# Shaping an antibody against FliT

The target is FliT, a flagellar protein from Psychromonas. The site is a mostly helical surface where acidic side chains lie beside exposed hydrophobic ones, and the binder is an antibody Fv. All structures and binding effects described here are inferred by computation, not observed in experiments.

Target sequence: MNNIKAKLEQIFEFEKELNILLDEEDYESFKQQQDLFAAQLKDFLKKYSQAELNEEITQLKRLDDLVEKLRERADIDAKKLKAQSLKMQRNKSKINAYK

Starting antibody: VH: EVQLVESGGGLVQPGGSLRLSCAASGFHFRIYSMNWVRQAPGKGLEWVGEIKRKLNGSTTHYAESVKGRFTISRDDSKNSLYLQMNSLKTEDTAVYYCARATQEANPRGYIYRYFDPWGQGTTVTVSS VL: DIVMTQTPLSLSVTPGQPASISCKSSQSLLNSDGNTYLNWVLQKPGQSPQRLIYEVSNRFSGVPDRFSGSGSGTDFTLKISRVEAEDVGVYYCMQDLDGYTFGQGTKLEIK

Predicted complex (target, then binder):
Amino acid sequence: MNNIKAKLEQIFEFEKELNILLDEEDYESFKQQQDLFAAQLKDFLKKYSQAELNEEITQLKRLDDLVEKLRERADIDAKKLKAQSLKMQRNKSKINAYK
Amino acid sequence: EVQLVESGGGLVQPGGSLRLSCAASGFHFRIYSMNWVRQAPGKGLEWVGEIKRKLNGSTTHYAESVKGRFTISRDDSKNSLYLQMNSLKTEDTAVYYCARATQEANPRGYIYRYFDPWGQGTTVTVSS
Amino acid sequence: DIVMTQTPLSLSVTPGQPASISCKSSQSLLNSDGNTYLNWVLQKPGQSPQRLIYEVSNRFSGVPDRFSGSGSGTDFTLKISRVEAEDVGVYYCMQDLDGYTFGQGTKLEIK
């Protein structure tokens, strides 16, 4: 009903916020907020009947696509961050080896 | 470092007004709900009210004891939380804390809340 | 507002002995989502409050296992199996079902 559309709009805005956190490279906040997003999405899907969810099926399919793209983006950024960390560790080990 | 600093406390007469500020630093202020909590001299903690993050419409909720007299607002561009206090009563005498509401999900998916950090507080004294 | 009532308001305990604090709410804290919105916080002397237990019985990271919470509906209990000197302070139950409400606090002292 009217509450389902409002709640769904909030979930879309949350997805946008997660992308902004990735833009800002705030990965600590992103990880914490991603867990919160997953919990809120699960609660949303439990709260409404299948008939109510079917009325919003086009938007739910769009959300599913956005969430998958967000996951792919986060995976790419995580790999980039891991590679930078490993490079820093190797440089630190080289410095210590000269001591 | 994550920090909250209150200011604007002072002495005011009953019926008067006062505006408190809370300056946040060291975290992304915009993604957190914020709260005011007060503690009267020698008394326990009393929640005053909250303002939700922008994602949740920046909606406000108040304890019954202050509803209609107090207004909470925020300015995310200045990392600042405000408490406008009108029609002040002697019962409003307290140390006023701002507190960040942190939300987390446990493995079961339960969303729980706690206040961390808290500011050091600012003292409001309402007396004739 | 949901009223939270704690007993006792003051507690003096010999080190190593157990302590028990009761908290009663004016209405059930069990929500339709199956969760119970009852928490415990501790305010040590001169410090800001700190998190202790969420959803009746779940300890936050860093909270010793001598702290345990129990209860349901409107009746809740915090137990300390063996009180230590560092446990001194004021303990509050807090509901977060509808806004936030603290109990009056229970001051724990070492005798």
């Amino acid at each position: 009903m009217n509450n389902i559309k409002a709640k769904l709009e909030q979930i879309f805005e949350f997805e946008k916020e997660l992308n902004i956190l990735l833009d800002e490279e705030d990965y600590e906040s992103f990880k914490q907020q991603q867990d919160l997003f997953a919990a809120q999405l699960k609660d949303f899907l439990k709260k409404y009947s299948q008939a109510e969810l079917n009325e919003e099926i086009t938007q739910l399919k769009r959300l599913d696509d956005l969430v998958e793209k967000l996951r792919e983006r986060a995976d790419i950024d995580a790999k980039k961050l891991k590679a930078q960390s490993l490079k820093m560790q190797r440089n630190k080990s080289k410095i210590n080896a000269y001591k | 470092e994550v920090q909250l600093v209150e200011s604007g406390g002072g002495l005011v007469q009953p019926g008067g007004s006062l505006r408190l500020s809370c300056a946040a630093s060291g975290f992304h202020f915009r993604i957190y709900s914020m709260n005011w909590v007060r503690q009267a001299p020698g008394k326990g903690l009393e929640w005053v009210g909250e303002i939700k993050r922008k994602l949740n419409g920046s909606t406000t909720h108040y304890a019954e004891s202050v509803k209609g007299r107090f207004t909470i607002s925020r300015d995310d561009s200045k990392n600042s939380l405000y408490l406008q206090m009108n029609s002040l009563k002697t019962e409003d005498t307290a140390v006023y804390y701002c507190a960040r509401a942190t939300q987390e999900a446990n493995p079961r998916g339960y969303i729980y809340r706690y206040f961390d950090p808290w500011g050091q507080g600012t003292t409001v004294t309402v007396s004739s | 507002d949901i009223v939270m009532t704690q007993t006792p308001l003051s507690l003096s305990v010999t080190p190593g002995q157990p302590a028990s604090i009761s908290c009663k709410s004016s209405q059930s804290l069990l929500n339709s989502d199956g969760n119970t919105y009852l928490n415990w916080v501790l305010q040590k002397p001169g410090q800001s409050p700190q998190r202790l237990i969420y959803e009746v019985s779940n300890r936050f990271s860093g909270v010793p296992d001598r702290f345990s919470g129990s209860g349901s509906g409107t009746d809740f209990t915090l137990k300390i199996s063996r009180v230590e000197a560092e446990d001194v302070g004021v303990y509050y139950c807090m509901q977060d079902l509808d806004g936030y409400t603290f109990g009056q606090g229970t001051k724990l002292e070492i005798k």

Numbering runs sequentially along each chain, without an antibody numbering scheme. At the start, heavy-chain His28, Arg30 and Ile31 in CDR-H1 meet target Asp26, Glu17, Glu24 and Gln33. Heavy-chain Arg53 and Leu55 in CDR-H2 reach target Gln33, Glu13 and Phe14, while heavy-chain Gln103 and Ile111 in CDR-H3 lie along the stretch from target Gln32 to Gln40.

Each candidate is compared with the parent sequence, the best design so far. Its changes carry forward only if it ranks better.

## 1. Heavy-chain positions 53 and 109

Changing heavy-chain arginine 53 to lysine and glycine 109 to serine ranks worse. The arginine hydrogen-bonds to target Gln33, which lysine only brushes, perhaps for lack of reach. Serine, like glycine, hardly meets target Ala39.

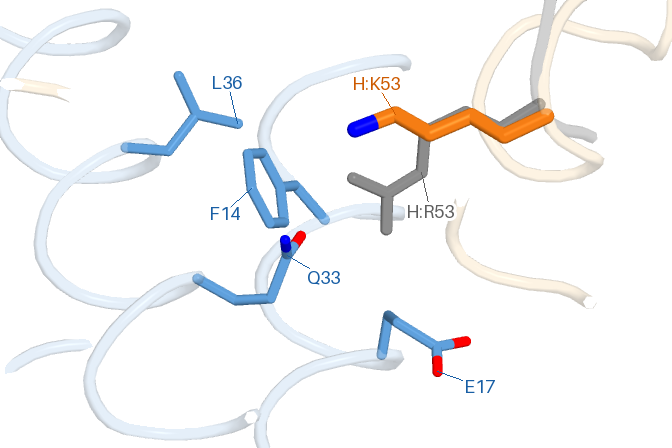
Heavy-chain arginine 53 (gray) to lysine (orange), with target Phe14, Glu17, Gln33 and Leu36 in blue. These views use one predicted model apiece and draw its polar contacts as dashes; a bond that most other predictions lack is treated as absent in the text.

## 2. Heavy-chain positions 28 and 56

Heavy-chain histidine 28 to aspartate, with asparagine 56 to threonine, is computed to be strongly unfavorable. No reliable binding mode emerges. The histidine packs against and hydrogen-bonds to target Asp26, which would probably repel an aspartate. The asparagine only grazes target Gln10.

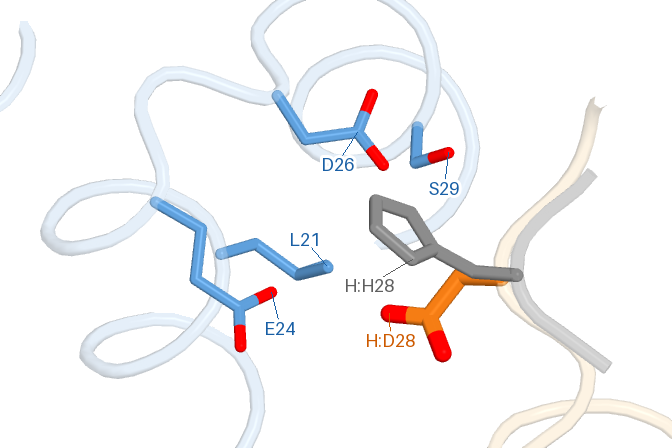
Heavy-chain histidine 28 to aspartate, beside target Glu24 and Asp26.

## 3. Heavy-chain positions 28 and 55

Changing heavy-chain histidine 28 to asparagine and leucine 55 to valine is expected to enhance affinity. Asparagine's neutral amide hydrogen-bonds to target Glu24 as well as Asp26. Valine keeps leucine's contacts with target Glu13 and Phe14 and adds Glu17, while heavy-chain Arg53 settles against target Phe14. Either change could be responsible, and both enter the parent sequence.

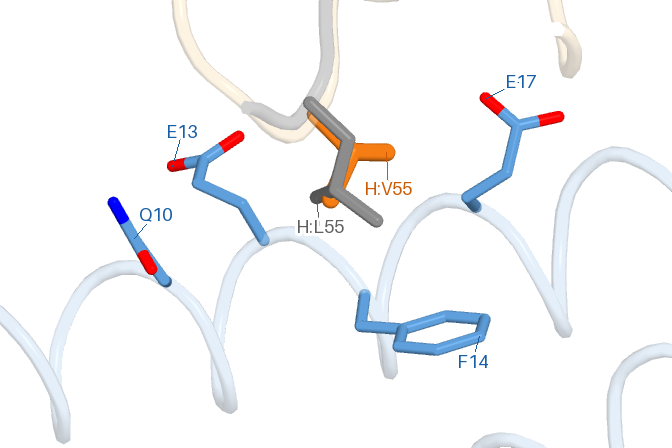
Heavy-chain leucine 55 to valine, with target Glu13, Phe14 and Glu17.

## 4. Heavy-chain positions 53, 55 and 115

This candidate changes heavy-chain arginine 53 to tyrosine, valine 55 to leucine and phenylalanine 115 to leucine, and it ranks worse. Tyrosine loses arginine's hold on target Phe14 and Gln33, and heavy-chain Leu55 retains only target Glu17. Position 115 stays off the interface. New contacts from heavy-chain Tyr32 and Ala105 apparently cannot compensate.

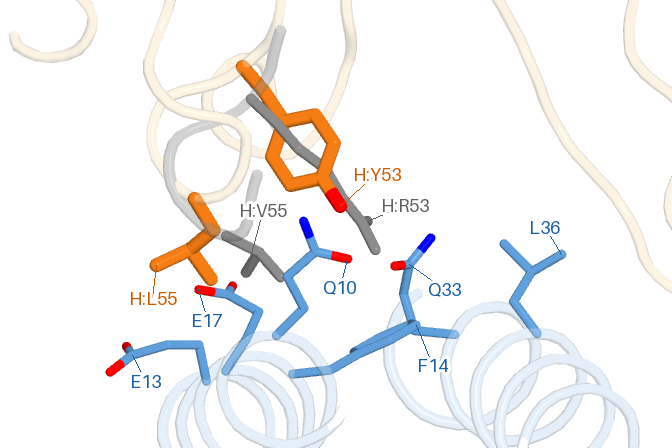
Heavy-chain valine 55 to leucine and arginine 53 to tyrosine, near target Phe14, Glu17 and Gln33.

## 5. Heavy-chain positions 53 and 111

Heavy-chain arginine 53 to isoleucine, paired with isoleucine 111 to tyrosine, ranks far worse. The complex cannot be modelled with confidence. Isoleucine cannot supply arginine's hydrogen bond to target Gln33, and tyrosine may fit poorly where heavy-chain Ile111 rests on target Leu36, Ala39 and Gln40.

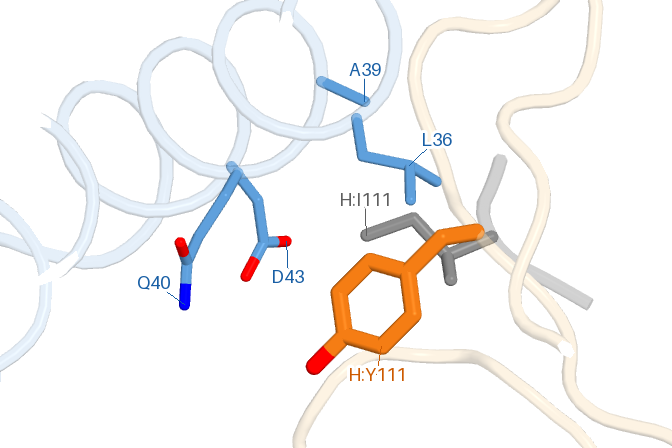
Heavy-chain isoleucine 111 to tyrosine, with target Leu36, Ala39 and Gln40.

## 6. Heavy-chain positions 28 and 109

Changing heavy-chain asparagine 28 to aspartate and glycine 109 to alanine is expected to reduce affinity sharply. Where asparagine hydrogen-bonds to target Glu24 and Asp26, aspartate brings like charges together, the likely problem. Alanine gains packing against target Ala39. Meanwhile, heavy-chain Arg53 leaves target Phe14 and replaces heavy-chain Arg30 as the salt-bridge partner of target Glu17.

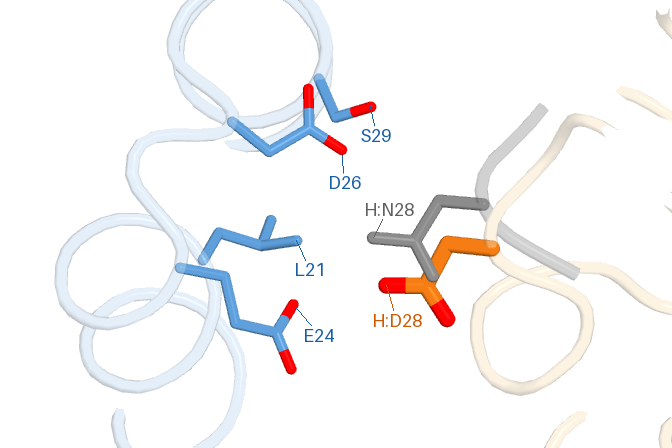
Heavy-chain asparagine 28 to aspartate, beside target Glu24 and Asp26.

## 7. Heavy-chain positions 31 and 56

With heavy-chain isoleucine 31 to arginine and asparagine 56 to glycine, the candidate ranks much worse. Its placement is uncertain. Isoleucine sits against target Glu17 and Gln33, where a long arginine may lack room despite the attractive charge. The asparagine has only a faint contact with target Gln10 to lose.

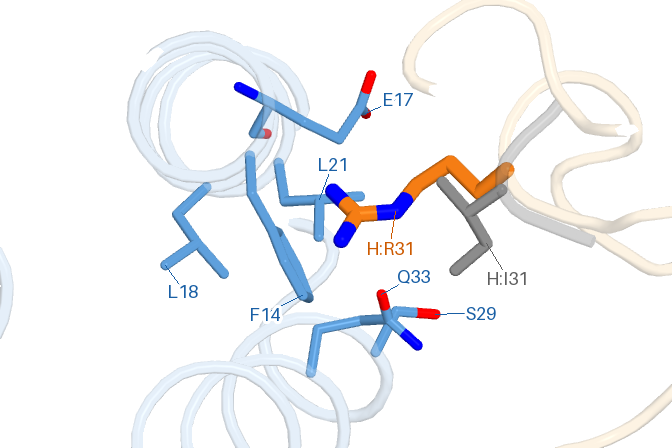
Heavy-chain isoleucine 31 to arginine, overlaid on the parent's pose near target Glu17, Leu21 and Gln33.

## 8. Heavy-chain positions 28 and 111

Heavy-chain asparagine 28 to glycine, together with isoleucine 111 to leucine, is computed to be highly unfavorable. There is no dependable complex to inspect. Glycine removes the amide that bonds to target Glu24 and Asp26, and leucine's different branching may disturb packing around target Leu36.

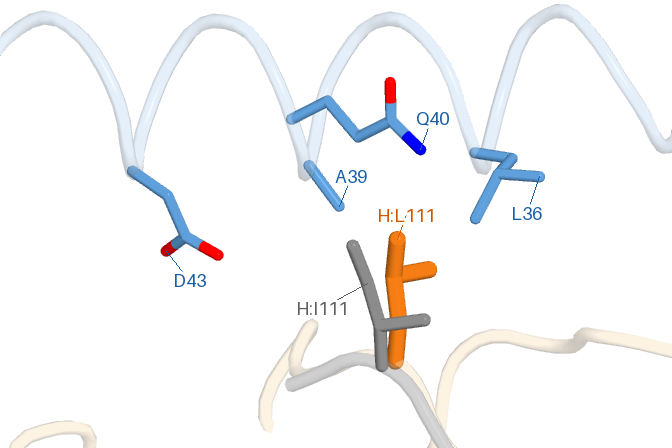
Heavy-chain isoleucine 111 to leucine, overlaid on the parent's pose near target Leu36, Ala39 and Gln40.

## 9. Heavy-chain positions 28, 30, 53 and 103

The changes are heavy-chain asparagine 28 to leucine, arginine 30 to lysine, arginine 53 to isoleucine and glutamine 103 to tryptophan. The candidate ranks far worse and finds no convincing orientation. Leucine and isoleucine lack the hydrogen-bonding groups they replace, lysine may not reproduce the salt bridges to target Glu17 and Glu24, and tryptophan may crowd target Leu36.

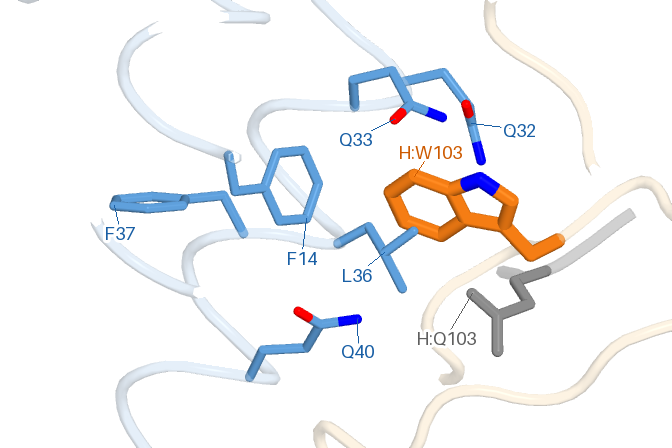
Heavy-chain glutamine 103 to tryptophan, overlaid on the parent's pose near target Gln32, Gln33 and Leu36.

## 10. Heavy-chain positions 55, 56, 103 and 105

Changing heavy-chain valine 55 to leucine, asparagine 56 to aspartate, glutamine 103 to leucine and alanine 105 to serine is expected to reduce affinity. Heavy-chain Leu55 loses target Glu17, and heavy-chain Leu103 keeps target Leu36 but drops the backbone hydrogen bond to target Gln32. Heavy-chain Tyr32 bonds to that glutamine instead, but heavy-chain Arg53 and Ile111 slip off target Phe14 and Gln40, respectively, suggesting a looser fit.

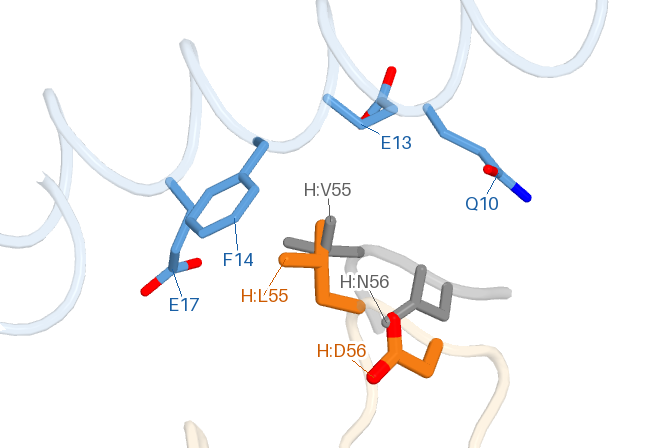
Heavy-chain valine 55 to leucine and asparagine 56 to aspartate, with target Gln10, Glu13, Phe14 and Glu17.

## 11. Heavy-chain positions 31, 54 and 105

The combination of heavy-chain isoleucine 31 to valine, lysine 54 to arginine and alanine 105 to valine is computed to be favorable. Heavy-chain Val31 adds hydrophobic contact with target Leu21. Arginine forms a salt bridge with target Glu17, where lysine has no lasting partner. Heavy-chain Val105 nestles against target Asp35, Leu36 and Ala39, a surface alanine only skims.

Elsewhere, heavy-chain Tyr110 gains a hydrogen bond to target Lys46, while heavy-chain Asn28 loses its bond to target Glu24. Each change may contribute, and all three join the parent sequence.

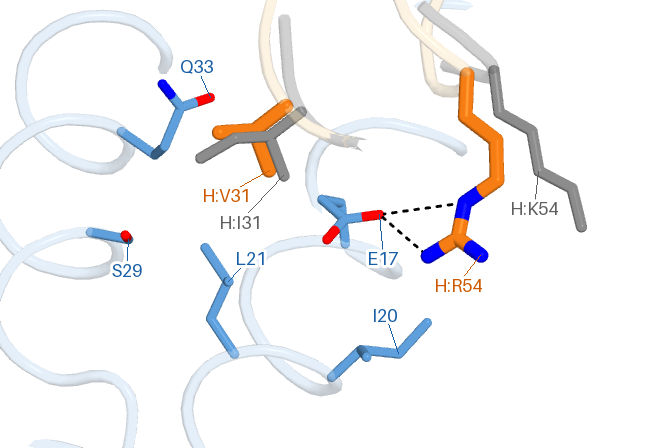
Heavy-chain isoleucine 31 to valine and lysine 54 to arginine, with target Glu17, Leu21 and Gln33.

## 12. Heavy-chain positions 30, 31, 103 and 104

Heavy-chain arginine 30 to glycine, valine 31 to tyrosine, glutamine 103 to isoleucine and glutamate 104 to isoleucine together rank much worse. The binding mode is unresolved. Plausible causes include removing arginine's salt bridges to target Glu17 and Glu24 and forcing a ring into valine's place beside target Leu21.

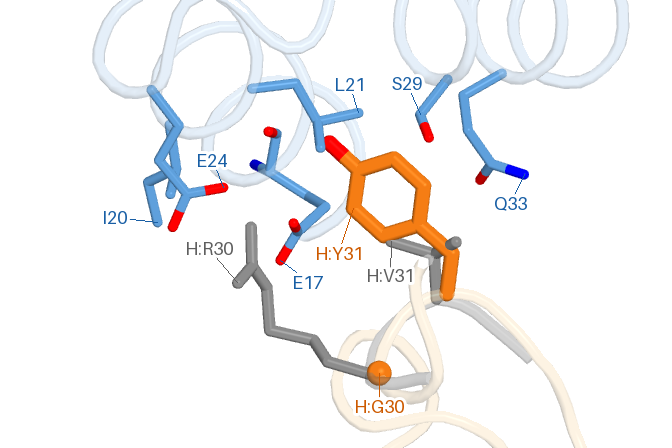
Heavy-chain valine 31 to tyrosine and arginine 30 to glycine, overlaid on the parent's pose near target Glu17, Leu21 and Glu24.

## 13. Heavy-chain positions 28, 30 and 108

Changing heavy-chain asparagine 28 to glycine, arginine 30 to histidine and arginine 108 to phenylalanine is computed to be very unfavorable. The new contacts are uncertain, but glycine has no side chain to offer target Asp26, and mostly neutral histidine probably pairs poorly with the target's glutamates. The parent's heavy-chain Arg108 only brushes target Lys42.

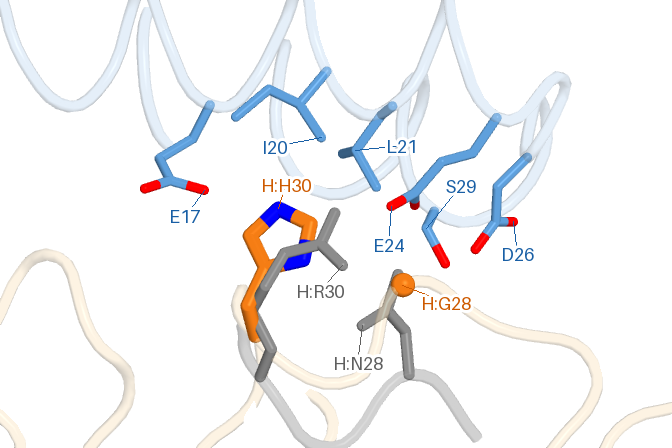
Heavy-chain arginine 30 to histidine and asparagine 28 to glycine, with target Glu17, Glu24 and Asp26.

## 14. Heavy-chain positions 28 and 30

Heavy-chain asparagine 28 to leucine, with arginine 30 to isoleucine, is expected to reduce affinity greatly. No trustworthy arrangement results. Hydrocarbons replace polar partners of target Glu17, Glu24 and Asp26, suggesting that this acidic patch needs hydrogen-bond donors, positive charge or both.

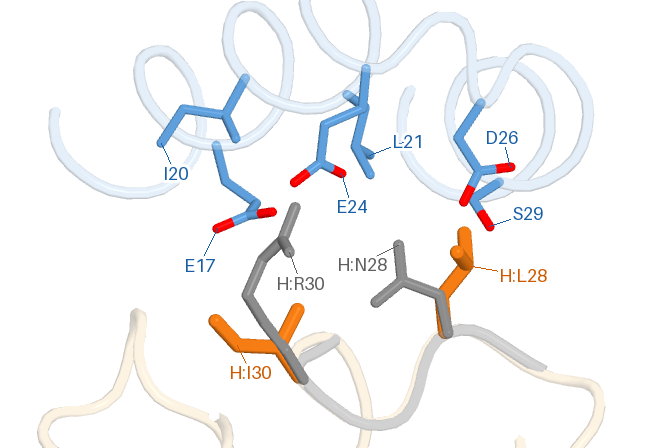
Heavy-chain arginine 30 to isoleucine and asparagine 28 to leucine, overlaid on the parent's pose near target Glu17, Glu24 and Asp26.

## 15. Heavy-chain positions 56, 58 and 104, light-chain position 96

This candidate combines heavy-chain asparagine 56 to glutamate, serine 58 to tyrosine and glutamate 104 to aspartate with light-chain aspartate 96 to threonine, and it ranks better. Heavy-chain position 56 still grazes target Gln10, position 104 shifts its faint contact from target Leu36 to Gln32, and the other two make no lasting contact. The contacts do not explain the gain. All four changes carry forward.

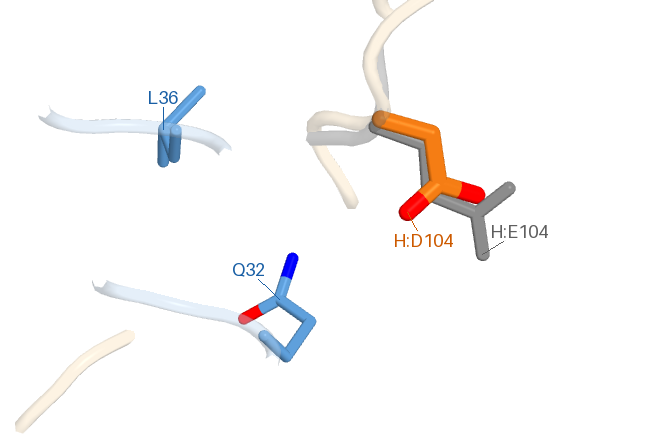
Heavy-chain glutamate 104 to aspartate, with target Gln32 and Leu36.

## 16. Heavy-chain positions 31, 54, 55 and 105

Changing heavy-chain valine 31 to tyrosine, arginine 54 to lysine, valine 55 to leucine and valine 105 to serine ranks far worse. The antibody cannot be placed reliably. Larger side chains may crowd target Glu17, lysine may forfeit the salt bridge to it, and serine probably covers target Asp35 and Ala39 less well than valine.

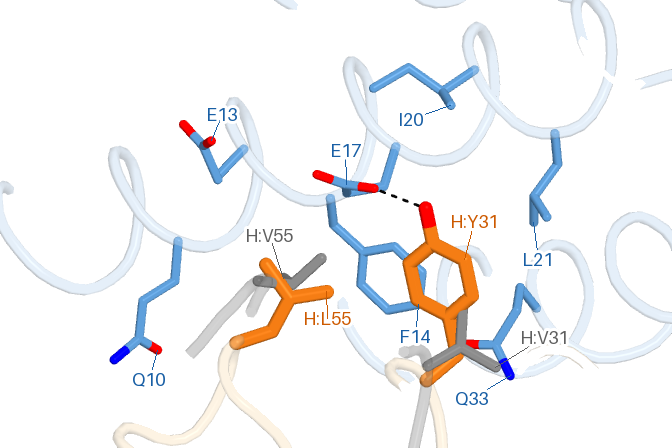
Heavy-chain valine 31 to tyrosine and valine 55 to leucine, with target Phe14, Glu17 and Leu21.

## The final design

Candidate 15, which also carries the changes from candidates 3 and 11, is the best overall. It ranks far better than the start, and its interface is predicted with confidence.

Final antibody: VH: EVQLVESGGGLVQPGGSLRLSCAASGFNFRVYSMNWVRQAPGKGLEWVGEIKRRVEGYTTHYAESVKGRFTISRDDSKNSLYLQMNSLKTEDTAVYYCARATQDVNPRGYIYRYFDPWGQGTTVTVSS VL: DIVMTQTPLSLSVTPGQPASISCKSSQSLLNSDGNTYLNWVLQKPGQSPQRLIYEVSNRFSGVPDRFSGSGSGTDFTLKISRVEAEDVGVYYCMQTLDGYTFGQGTKLEIK

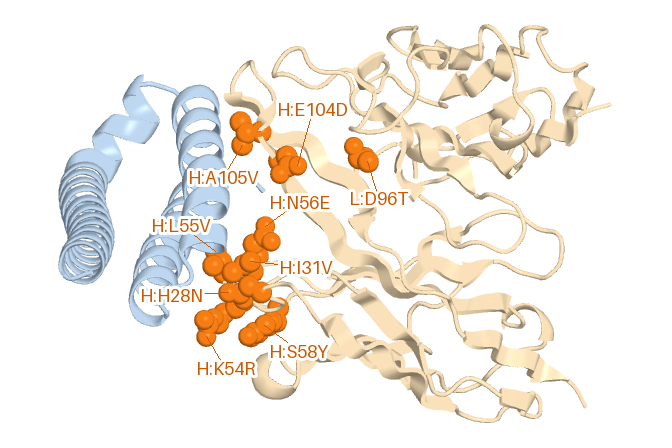
The final complex, with FliT in pale blue, the antibody in pale orange and side chains that differ from the start as orange spheres.

## What FliT wants from a binder

Every candidate combines changes, so preferences at single positions are inferences. Facing the acidic patch, the predictions favor positive charge and hydrogen-bond donors: heavy-chain Arg30 for target Glu17 and Glu24, heavy-chain Arg54 for target Glu17, and neutral heavy-chain Asn28 for target Asp26. They also favor heavy-chain Arg53, which both leans on target Phe14 and bonds to target Gln33.

For packing against the helices, they favor compact, branched side chains: valine at heavy-chain positions 31, 55 and 105, and isoleucine at 111. Heavy-chain Gln103 and Arg108 add backbone hydrogen bonds to target Gln32 and Lys42, and heavy-chain Tyr110 bonds to target Lys46.

The predictions argue against an acidic, hydrophobic or absent side chain at heavy-chain position 28, against replacing heavy-chain Arg30 or Arg53 even with lysine, and against bulky aromatics at heavy-chain positions 31, 103 and 111.